Designing a minibinder against a Pseudomonadota J domain-containing protein

Target, a J domain-containing protein from Pseudomonadota: MLLHYVVLKRNKEFLAVITNPNTQWELGHYYDQGYAFFMEAQAFSASAAIEVAKQNENSEIVKLQFELNALRQEHQKLQNEYSNLKFNNRFGYSFGANNLNPLEVLGFTVHPNQDELQKRHRQLVQKFHPDKDGNNFLMQIIQNAYEQLKERRS

Starting binder: QKKIVHYPLRFTKDNAKEALKEFRRLYKEAKDPEQKEGIKQALKLFKDLLKINPNISGEIRFPYEREDGEPPYESLRARQ

Predicted structure:
Amino acid sequence: MLLHYVVLKRNKEFLAVITNPNTQWELGHYYDQGYAFFMEAQAFSASAAIEVAKQNENSEIVKLQFELNALRQEHQKLQNEYSNLKFNNRFGYSFGANNLNPLEVLGFTVHPNQDELQKRHRQLVQKFHPDKDGNNFLMQIIQNAYEQLKERRS
Amino acid sequence: QKKIVHYPLRFTKDNAKEALKEFRRLYKEAKDPEQKEGIKQALKLFKDLLKINPNISGEIRFPYEREDGEPPYESLRARQ
Repeated sequence: MLLHYVVLKRNKEFLAVITNPNTQWELGHYYDQGYAFFMEAQAFSASAAIEVAKQNENSEIVKLQFELNALRQEHQKLQNEYSNLKFNNRFGYSFGANNLNPLEVLGFTVHPNQDELQKRHRQLVQKFHPDKDGNNFLMQIIQNAYEQLKERRS
Repeated sequence: QKKIVHYPLRFTKDNAKEALKEFRRLYKEAKDPEQKEGIKQALKLFKDLLKINPNISGEIRFPYEREDGEPPYESLRARQ
């Protein structure tokens, strides 16, 4: 019986996972173990799917499938973020902070170099981490300020 | 019926204590539990920003439910 597989790769190892409605949960487990999506294959067995993957390792089809899967994941991430923003605006219980200077947010009086910026960012993340009764909005503000100052460096 | 507005609480290095008092007042006056929680989170955010930089300036906006016909809120700088 011809089955549909997702083939994953970790270093030189391949793993084939049968696709079904519960596959998303199973794939997350393997991604946490360091596997990455490699390709999809139809095959009569997991070992046959792995052999197809080995034969196509550098093929353009595999490269395009990888890029398509990455784009699908980014699209889902953006949809989730959009839904959360839309929900917060609908109910009006969100709040925001405006006109914050990224230097001031990170506690600088002069523009830092990259090493100073990275060190301060790590210190603030550790001090105000949400798991230690932190404020999720503060962490977003810190990260946004860090990205703004990092982007201004070339 | 009810309208959601956002109170802009503006602060500078010169009025941080008054801004903190205003957050505390708004928290005490809020009757809706979700609004009180939102103000509580805004207050915590402001306190944490002051810990990082006591001279920080900016604006924190938070939602407030207002009945039709209620007068507009007053900003911190408009209060005597």

Every structure and outcome here is a computed prediction, untested by experiment.

1. Problem: Binder Asn53 hydrogen-bonds to the backbone of target Glu104, while binder Asn55 and Ile60 only graze the target. What does Asn53Asp/Asn55Leu/Ile60Val do? Solution: Predicted binding is greatly reduced from the start, and no reliable complex emerges. Asp53 may be repelled by the acidic target Glu104, though any of the substitutions could be responsible.

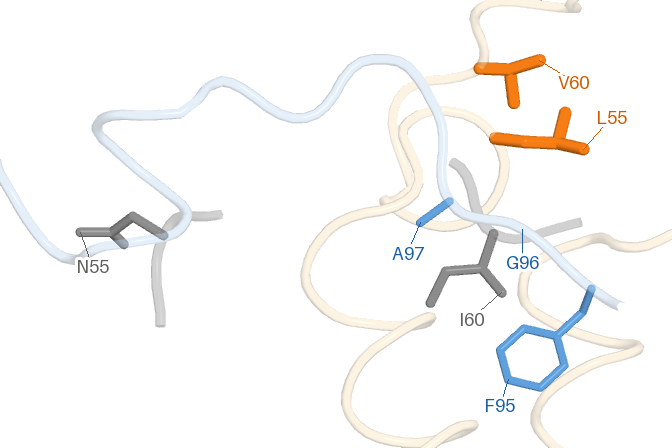
Ile60Val/Asn55Leu laid onto the earlier pose near target Phe95, Gly96 and Ala97, with old side chains gray, new ones orange and target residues blue. Only one of the repeated predictions is pictured each time, with dashes for its possible hydrogen bonds; some don't hold up in repeat predictions, and the text doesn't count them.

2. Problem: In the binder's second helix, Gly38 brushes target Phe95 and Ala42 rests on it; in its second strand, Arg61 pairs backbones with target Gly96. How does Gly38Met/Ala42Gly/Arg61Gln fare? Solution: It is a better predicted binder and becomes the best design so far. Met38 reaches target Phe87, Phe91 and Phe95, while Gln61 keeps the pairing and adds a hydrogen bond to target Asn98. Covering aromatic rings with a flexible, nonpolar side chain plausibly helps.

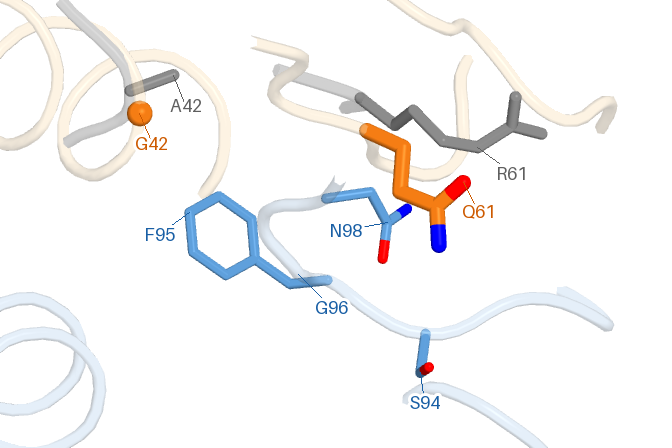
Arg61Gln/Ala42Gly beside target Phe95, Gly96 and Asn98.

3. Problem: Binder Lys31 has no lasting contact, Gln41 makes a backbone hydrogen bond with target Asn135, and Phe62 meets target Phe95. What follows from Lys31Thr/Gln41Met/Phe62Val? Solution: The variant scores below the best design so far. Met41 touches target Phe87 instead, Val62 leaves target Phe95, and binder Lys44 loses its salt bridge to target Asp133. These losses may outweigh the new contact.

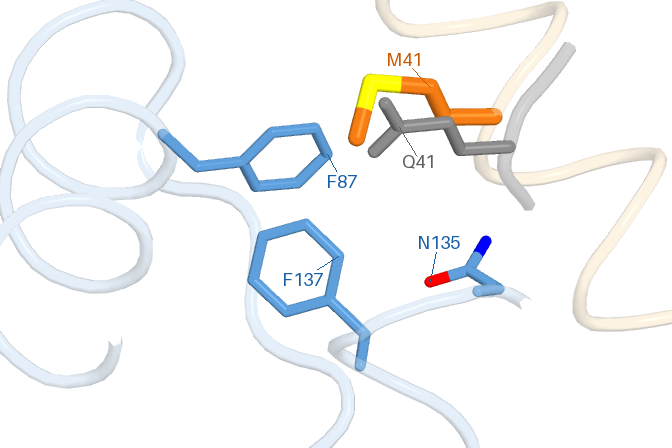
Gln41Met with target Phe87, Asn135 and Phe137.

4. Problem: Binder Met38 covers the target's phenylalanine cluster, where Gly42 skims Phe95 and binder Ile60 leans on it. What about Met38Arg/Gly42Glu/Ile60Glu? Solution: The predicted effect is strongly negative, with no dependable placement. The likely cost is burying charges against rings that cannot replace their surrounding water.

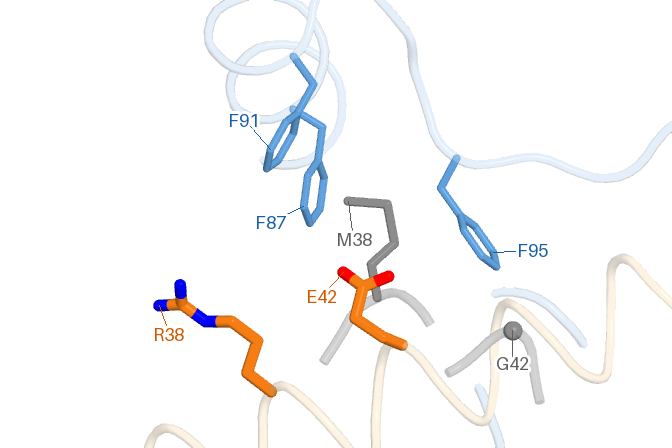
Met38Arg/Gly42Glu laid onto the earlier pose by target Phe87, Phe91 and Phe95.

5. Problem: Along the binder helix, Leu45 contacts target Phe95, Leu138 and Ile141, and Ile52 contacts target Leu106, Leu124 and Phe128. How does Leu45Ile/Ile52Phe compare? Solution: It is a far poorer predicted binder, lacking a convincing bound arrangement. Both positions stay hydrophobic, which suggests that size and branching matter here.

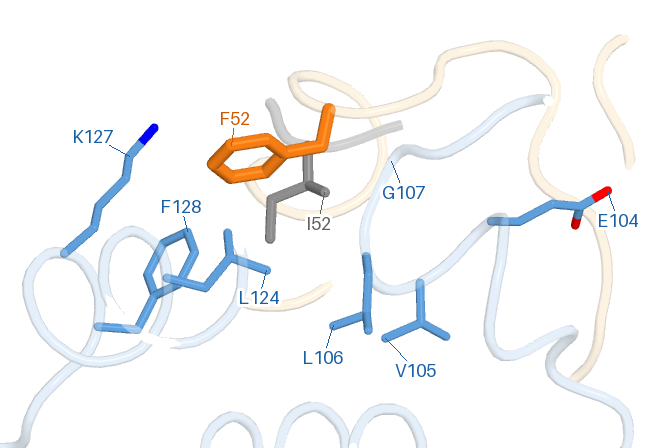
Ile52Phe among target Leu106, Leu124 and Phe128.

6. Problem: Binder Ile4 touches target Phe91, loop residue Ile56 lies against target Leu100, Glu104 and Val105, and Gln61 bonds to target Gly96 and Asn98. What does Ile4Phe/Ile56Asn/Gln61His bring? Solution: It is predicted to diminish binding. Phe4 shifts to target Tyr93, His61 keeps the bonds, and Asn56 hydrogen-bonds to the backbone of target Glu104 and Val105. Those polar contacts may not repay the lost hydrophobic cover.

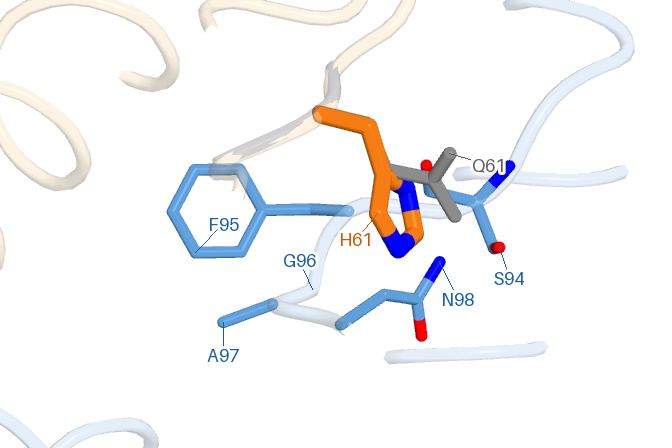
Gln61His along target Ser94 through Asn98.

7. Problem: Binder Ile52 and Ile56 cover nonpolar patches around target Leu124 and Val105, and Glu59 pairs backbones with target Asn98. What happens with Ile52Thr/Ile56Tyr/Glu59Tyr? Solution: The variant scores far below the best design so far and cannot be placed reliably. Threonine may be too small and polar for its pocket, and the tyrosines too bulky.

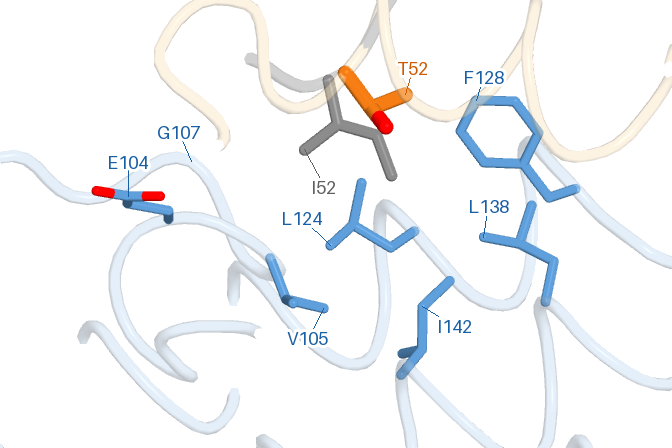
Ile52Thr laid onto the earlier pose near target Leu124, Phe128 and Ile142.

8. Problem: Binder Gln35 grazes target Phe91, Gln41 bonds to target Asn135, and Phe62 rests on target Phe95. How does Gln35Val/Gln41Leu/Phe62Val fare? Solution: Predicted binding is improved, and all three substitutions carry forward. Leu41 settles against target Phe95, Asn135 and Phe137, while the valines make little or no contact. Phe62Val also appeared in the poorer variant 3, so leucine's fit between the rings is a likelier, though unisolated, explanation.

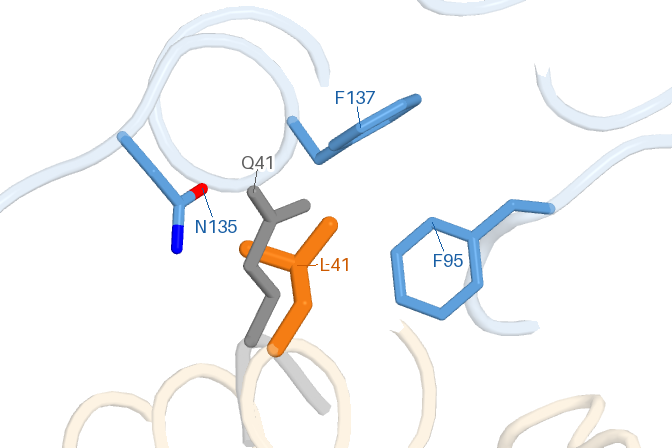
Gln41Leu with target Phe95, Asn135 and Phe137.

9. Problem: In the binder's loops, Asp32 forms a salt bridge with target Arg90, and Asn53 bonds to the backbone of target Glu104. What does Asp32Ser/Asn53Leu do? Solution: It is predicted to diminish binding sharply, leaving no trustworthy complex. Serine lacks the charge and leucine's side chain cannot hydrogen-bond, so both links are probably lost.

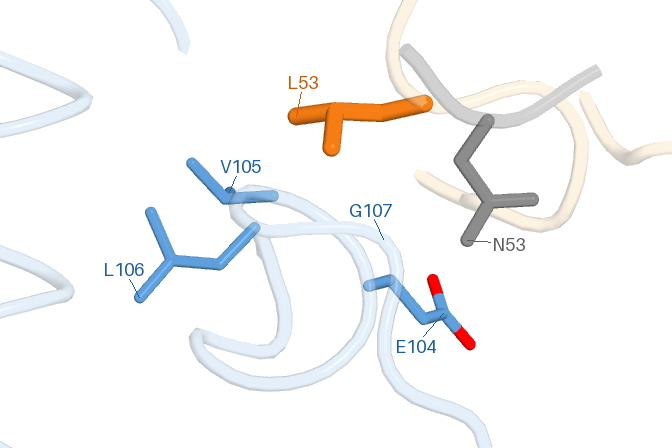
Asn53Leu laid onto the earlier pose beside target Glu104 through Gly107.

10. Problem: Binder Met38 sits on target Phe87 and Phe91, and Gln61 pairs with target Gly96. What if Met38Gly/Gln61Arg restores their starting residues? Solution: The predicted effect is negative. Gly38 scarcely reaches target Phe87, and Arg61 trades the pairing for contact with target Tyr93. This supports a contribution from Met38, Gln61 or both in variant 2.

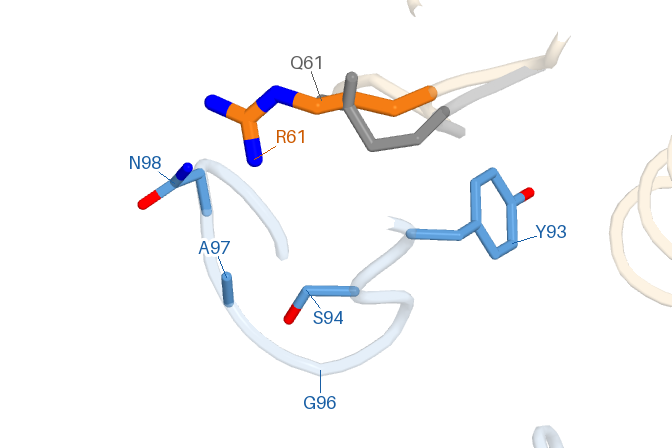
Gln61Arg near target Tyr93, Gly96 and Asn98.

11. Problem: Binder His6 touches target Tyr93, Ile52 sits among target Leu106, Leu124 and Phe128, and Glu59 bonds to target Asn98 and Asn99. How does His6Phe/Ile52Ala/Glu59Leu compare? Solution: Predicted binding is much reduced, with no credible docking. Alanine would leave a hydrophobic pocket underfilled, although its share of the effect is unknown.

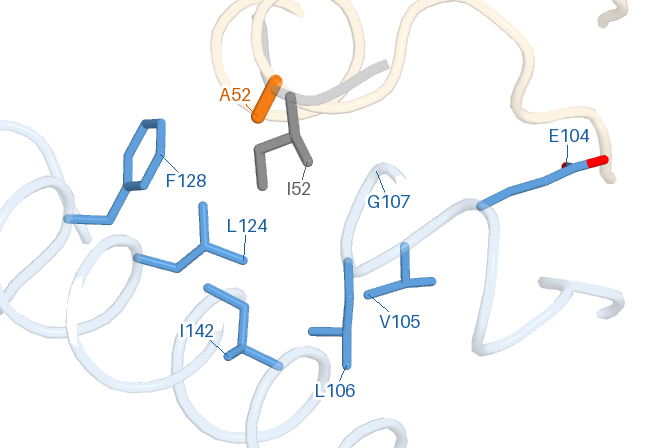
Ile52Ala laid onto the earlier pose among target Leu106, Leu124 and Phe128.

12. Problem: Binder Met38 covers target Phe87 and Phe91, Leu41 spans target Phe95, Asn135 and Phe137, and binder Val62 has no stable partner. What about Met38Ile/Leu41Gln/Val62Phe? Solution: This is a much poorer predicted binder. Ile38 moves to target Tyr93, and Gln41 retains only target Phe137. Phe62 regains target Phe95, apparently too little to offset the helix's losses.

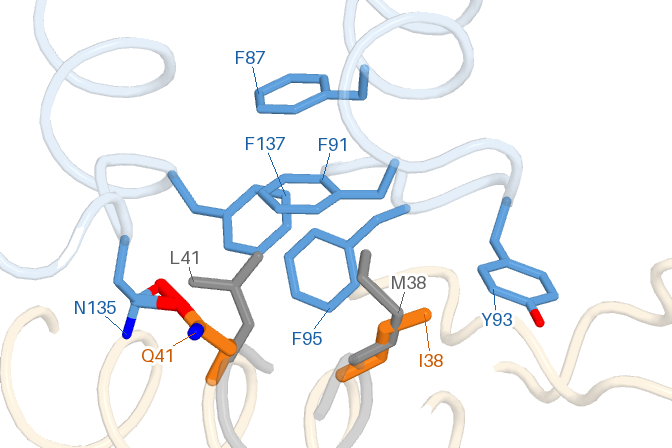
Leu41Gln/Met38Ile with target Phe87, Phe91, Tyr93 and Phe137.

13. Problem: Binder Phe11 touches target Leu100, Glu34 forms a salt bridge with target Arg90, and Leu45 nestles among target Phe95, Leu138 and Ile141. What follows from Phe11Tyr/Glu34Leu/Leu45Phe? Solution: The variant scores far below the best design so far, and its placement is uncertain. A ring may overcrowd the site of binder Leu45, and losing the charge pair could add to the cost.

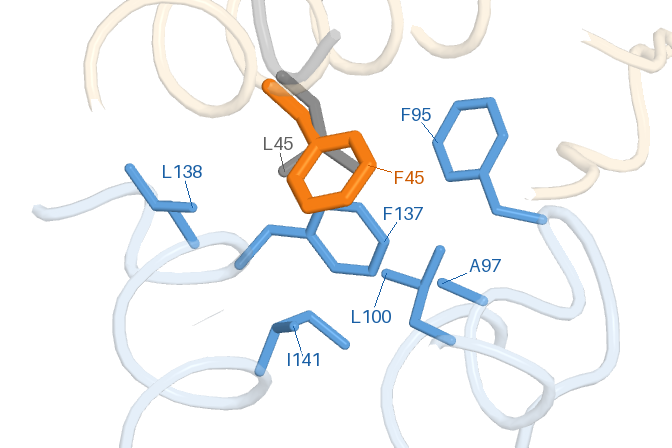
Leu45Phe among target Phe95, Leu138 and Ile141.

14. Problem: Binder Phe11 meets target Leu100, Leu41 reaches target Phe95 and Phe137, and Glu59 bonds to target Asn98 and Asn99. What does Phe11Gln/Leu41Ala/Glu59Asn bring? Solution: Its predicted effect is strongly negative. Gln11 loses contact, Ala41 misses target Phe95, and Asn59 only brushes the target asparagines. The smaller side chains seem to loosen both hydrophobic contact and strand pairing.

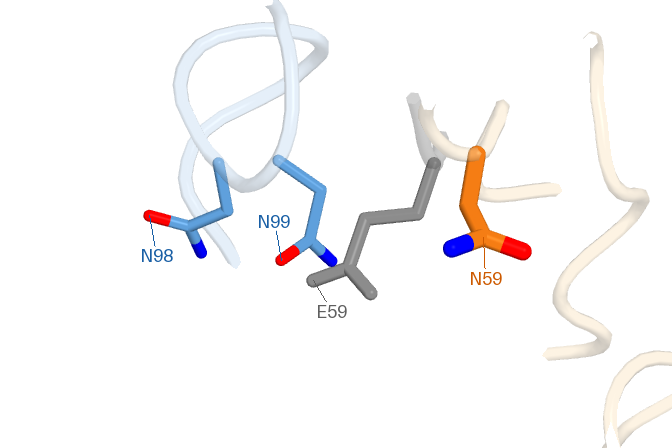
Glu59Asn beside target Asn98 and Asn99.

15. Problem: Binder His6 lies on target Tyr93, with Leu41 and Glu59 engaged as just described. How does His6Arg/Leu41Val/Glu59Leu fare? Solution: Predicted binding is reduced. Arg6 disengages, Val41 keeps only target Phe137, and Leu59 no longer pairs with target Asn98. Valine is probably too short to bridge the target's rings.

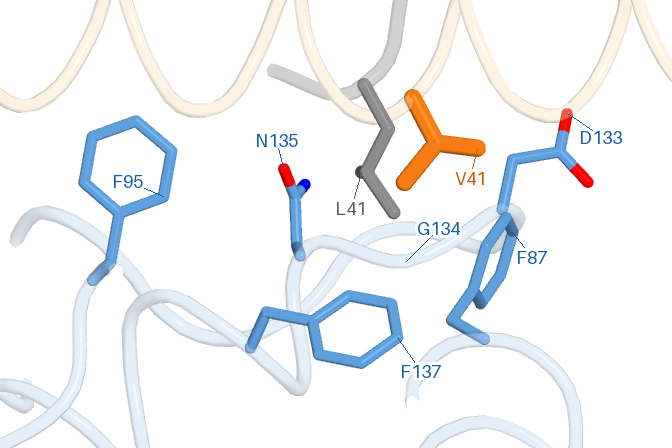
Leu41Val near target Phe95, Asn135 and Phe137.

16. Problem: Binder His6, in the first strand, touches target Tyr93, and Lys51, late in the second helix, touches target Phe128. What does His6Pro/Lys51Glu do? Solution: It is predicted to boost binding, and both substitutions are kept. Both contacts persist, Glu51 adds a salt bridge to target Lys127, and binder Val62 gains a backbone hydrogen bond with target Tyr93. Replacing a like charge with an opposite one plausibly helps, though proline may contribute too.

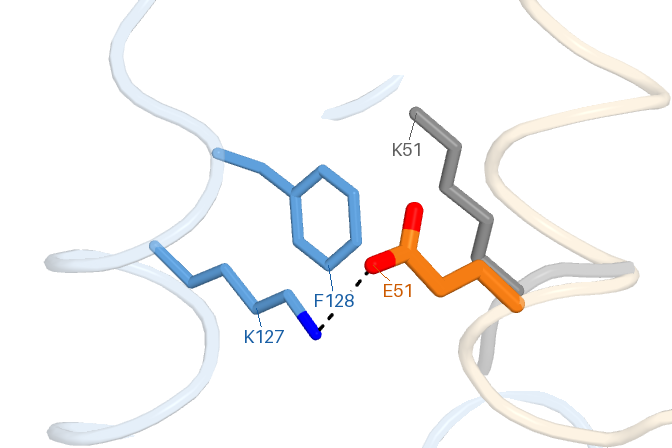
Lys51Glu with target Lys127 and Phe128.

17. Problem: Binder Val35 contacts target Phe91, Ser57 has a backbone hydrogen bond with target Glu104, and Glu59 pairs with target Asn98. What happens with Val35Phe/Ser57Asn/Glu59Gln? Solution: The result is a far poorer predicted binder. Asn57 keeps its bond, but Phe35 finds no lasting partner and Gln59 loses the pairing, suggesting that the binder sits less snugly.

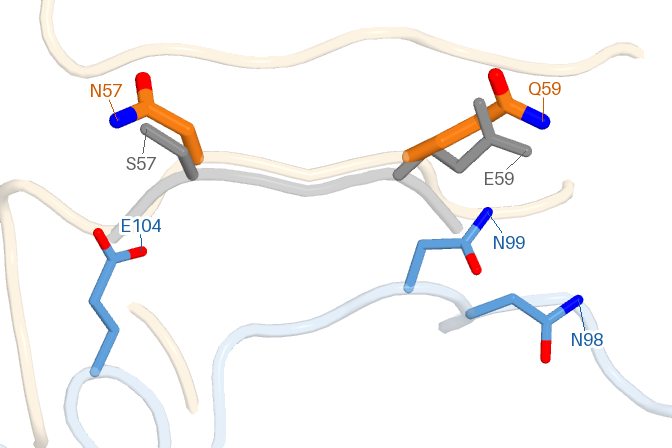
Glu59Gln/Ser57Asn by target Asn98, Asn99 and Glu104.

18. Problem: Binder Asn53 bonds to target Glu104, Ile60 rests on target Phe95 and Ala97, and Val62 bonds to target Tyr93. How does Asn53Glu/Ile60Val/Val62Leu compare? Solution: It scores far below the best design so far. The binder docks differently, with Glu53 forming a salt bridge to target Lys86 and Val60 meeting target Phe87 and Phe137. An acid beside target Glu104 may disfavor the original arrangement.

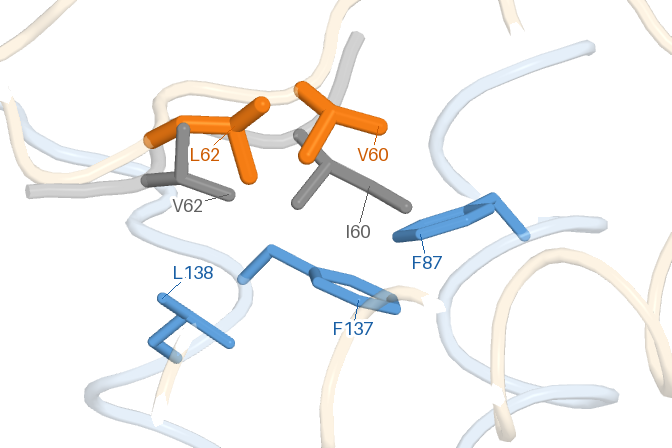
Ile60Val/Val62Leu near target Phe87, Phe137 and Leu138, with the old binder laid onto the new pose.

19. Problem: Binder Glu51, Asn53 and Glu59 make polar links to target Lys127, Glu104 and Asn98, respectively. What about Glu51Gln/Asn53Ala/Glu59Arg? Solution: Predicted binding is greatly reduced. Gln51 loses the salt bridge and Ala53 the hydrogen bond, whereas Arg59 still bonds to target Asn98, so the first two substitutions are the likelier causes.

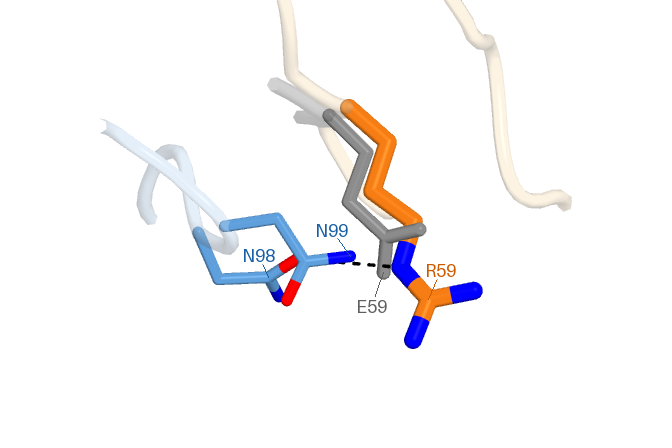
Glu59Arg beside target Asn98 and Asn99.

The best design overall is variant 16, a far better predicted binder than the start, carrying His6Pro/Gln35Val/Gly38Met/Gln41Leu/Ala42Gly/Lys51Glu/Arg61Gln/Phe62Val: QKKIVPYPLRFTKDNAKEALKEFRRLYKEAKDPEVKEMIKLGLKLFKDLLEINPNISGEIQVPYEREDGEPPYESLRARQ

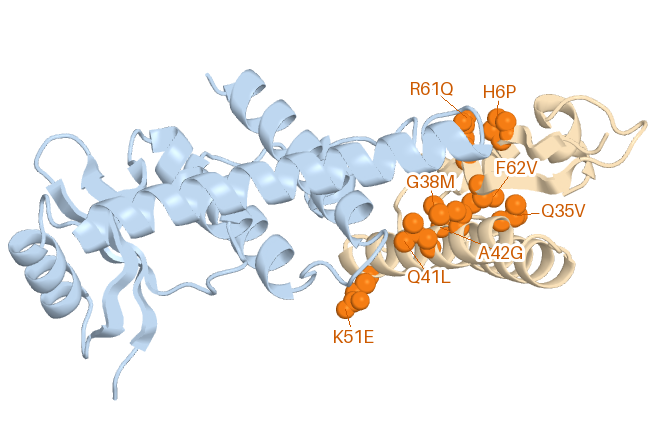
The final complex, with the target pale blue, the binder pale orange and side chains that differ from the start as orange spheres.

The predictions favor a binder helix with well-fitted nonpolar side chains: Met38 over target Phe87, Phe91 and Phe95; Leu41 between target Phe95 and Phe137; Leu45 against target Leu138 and Ile141; and Ile52 among target Leu106, Leu124 and Phe128. Binder Ile56 and Ile60 extend this surface.

Around it, they favor binder acids at 32 and 34 facing target Arg90 and at 51 facing target Lys127, Asn53 bonding to the backbone of target Glu104, and a strand that pairs Glu59 with target Asn98.

They disfavor charges against the phenylalanine cluster, shorter side chains at binder 38 and 41, reshaping at 45 or 52, and replacing Asn53 or Glu59. Because substitutions always come in groups, each single-position preference remains an inference.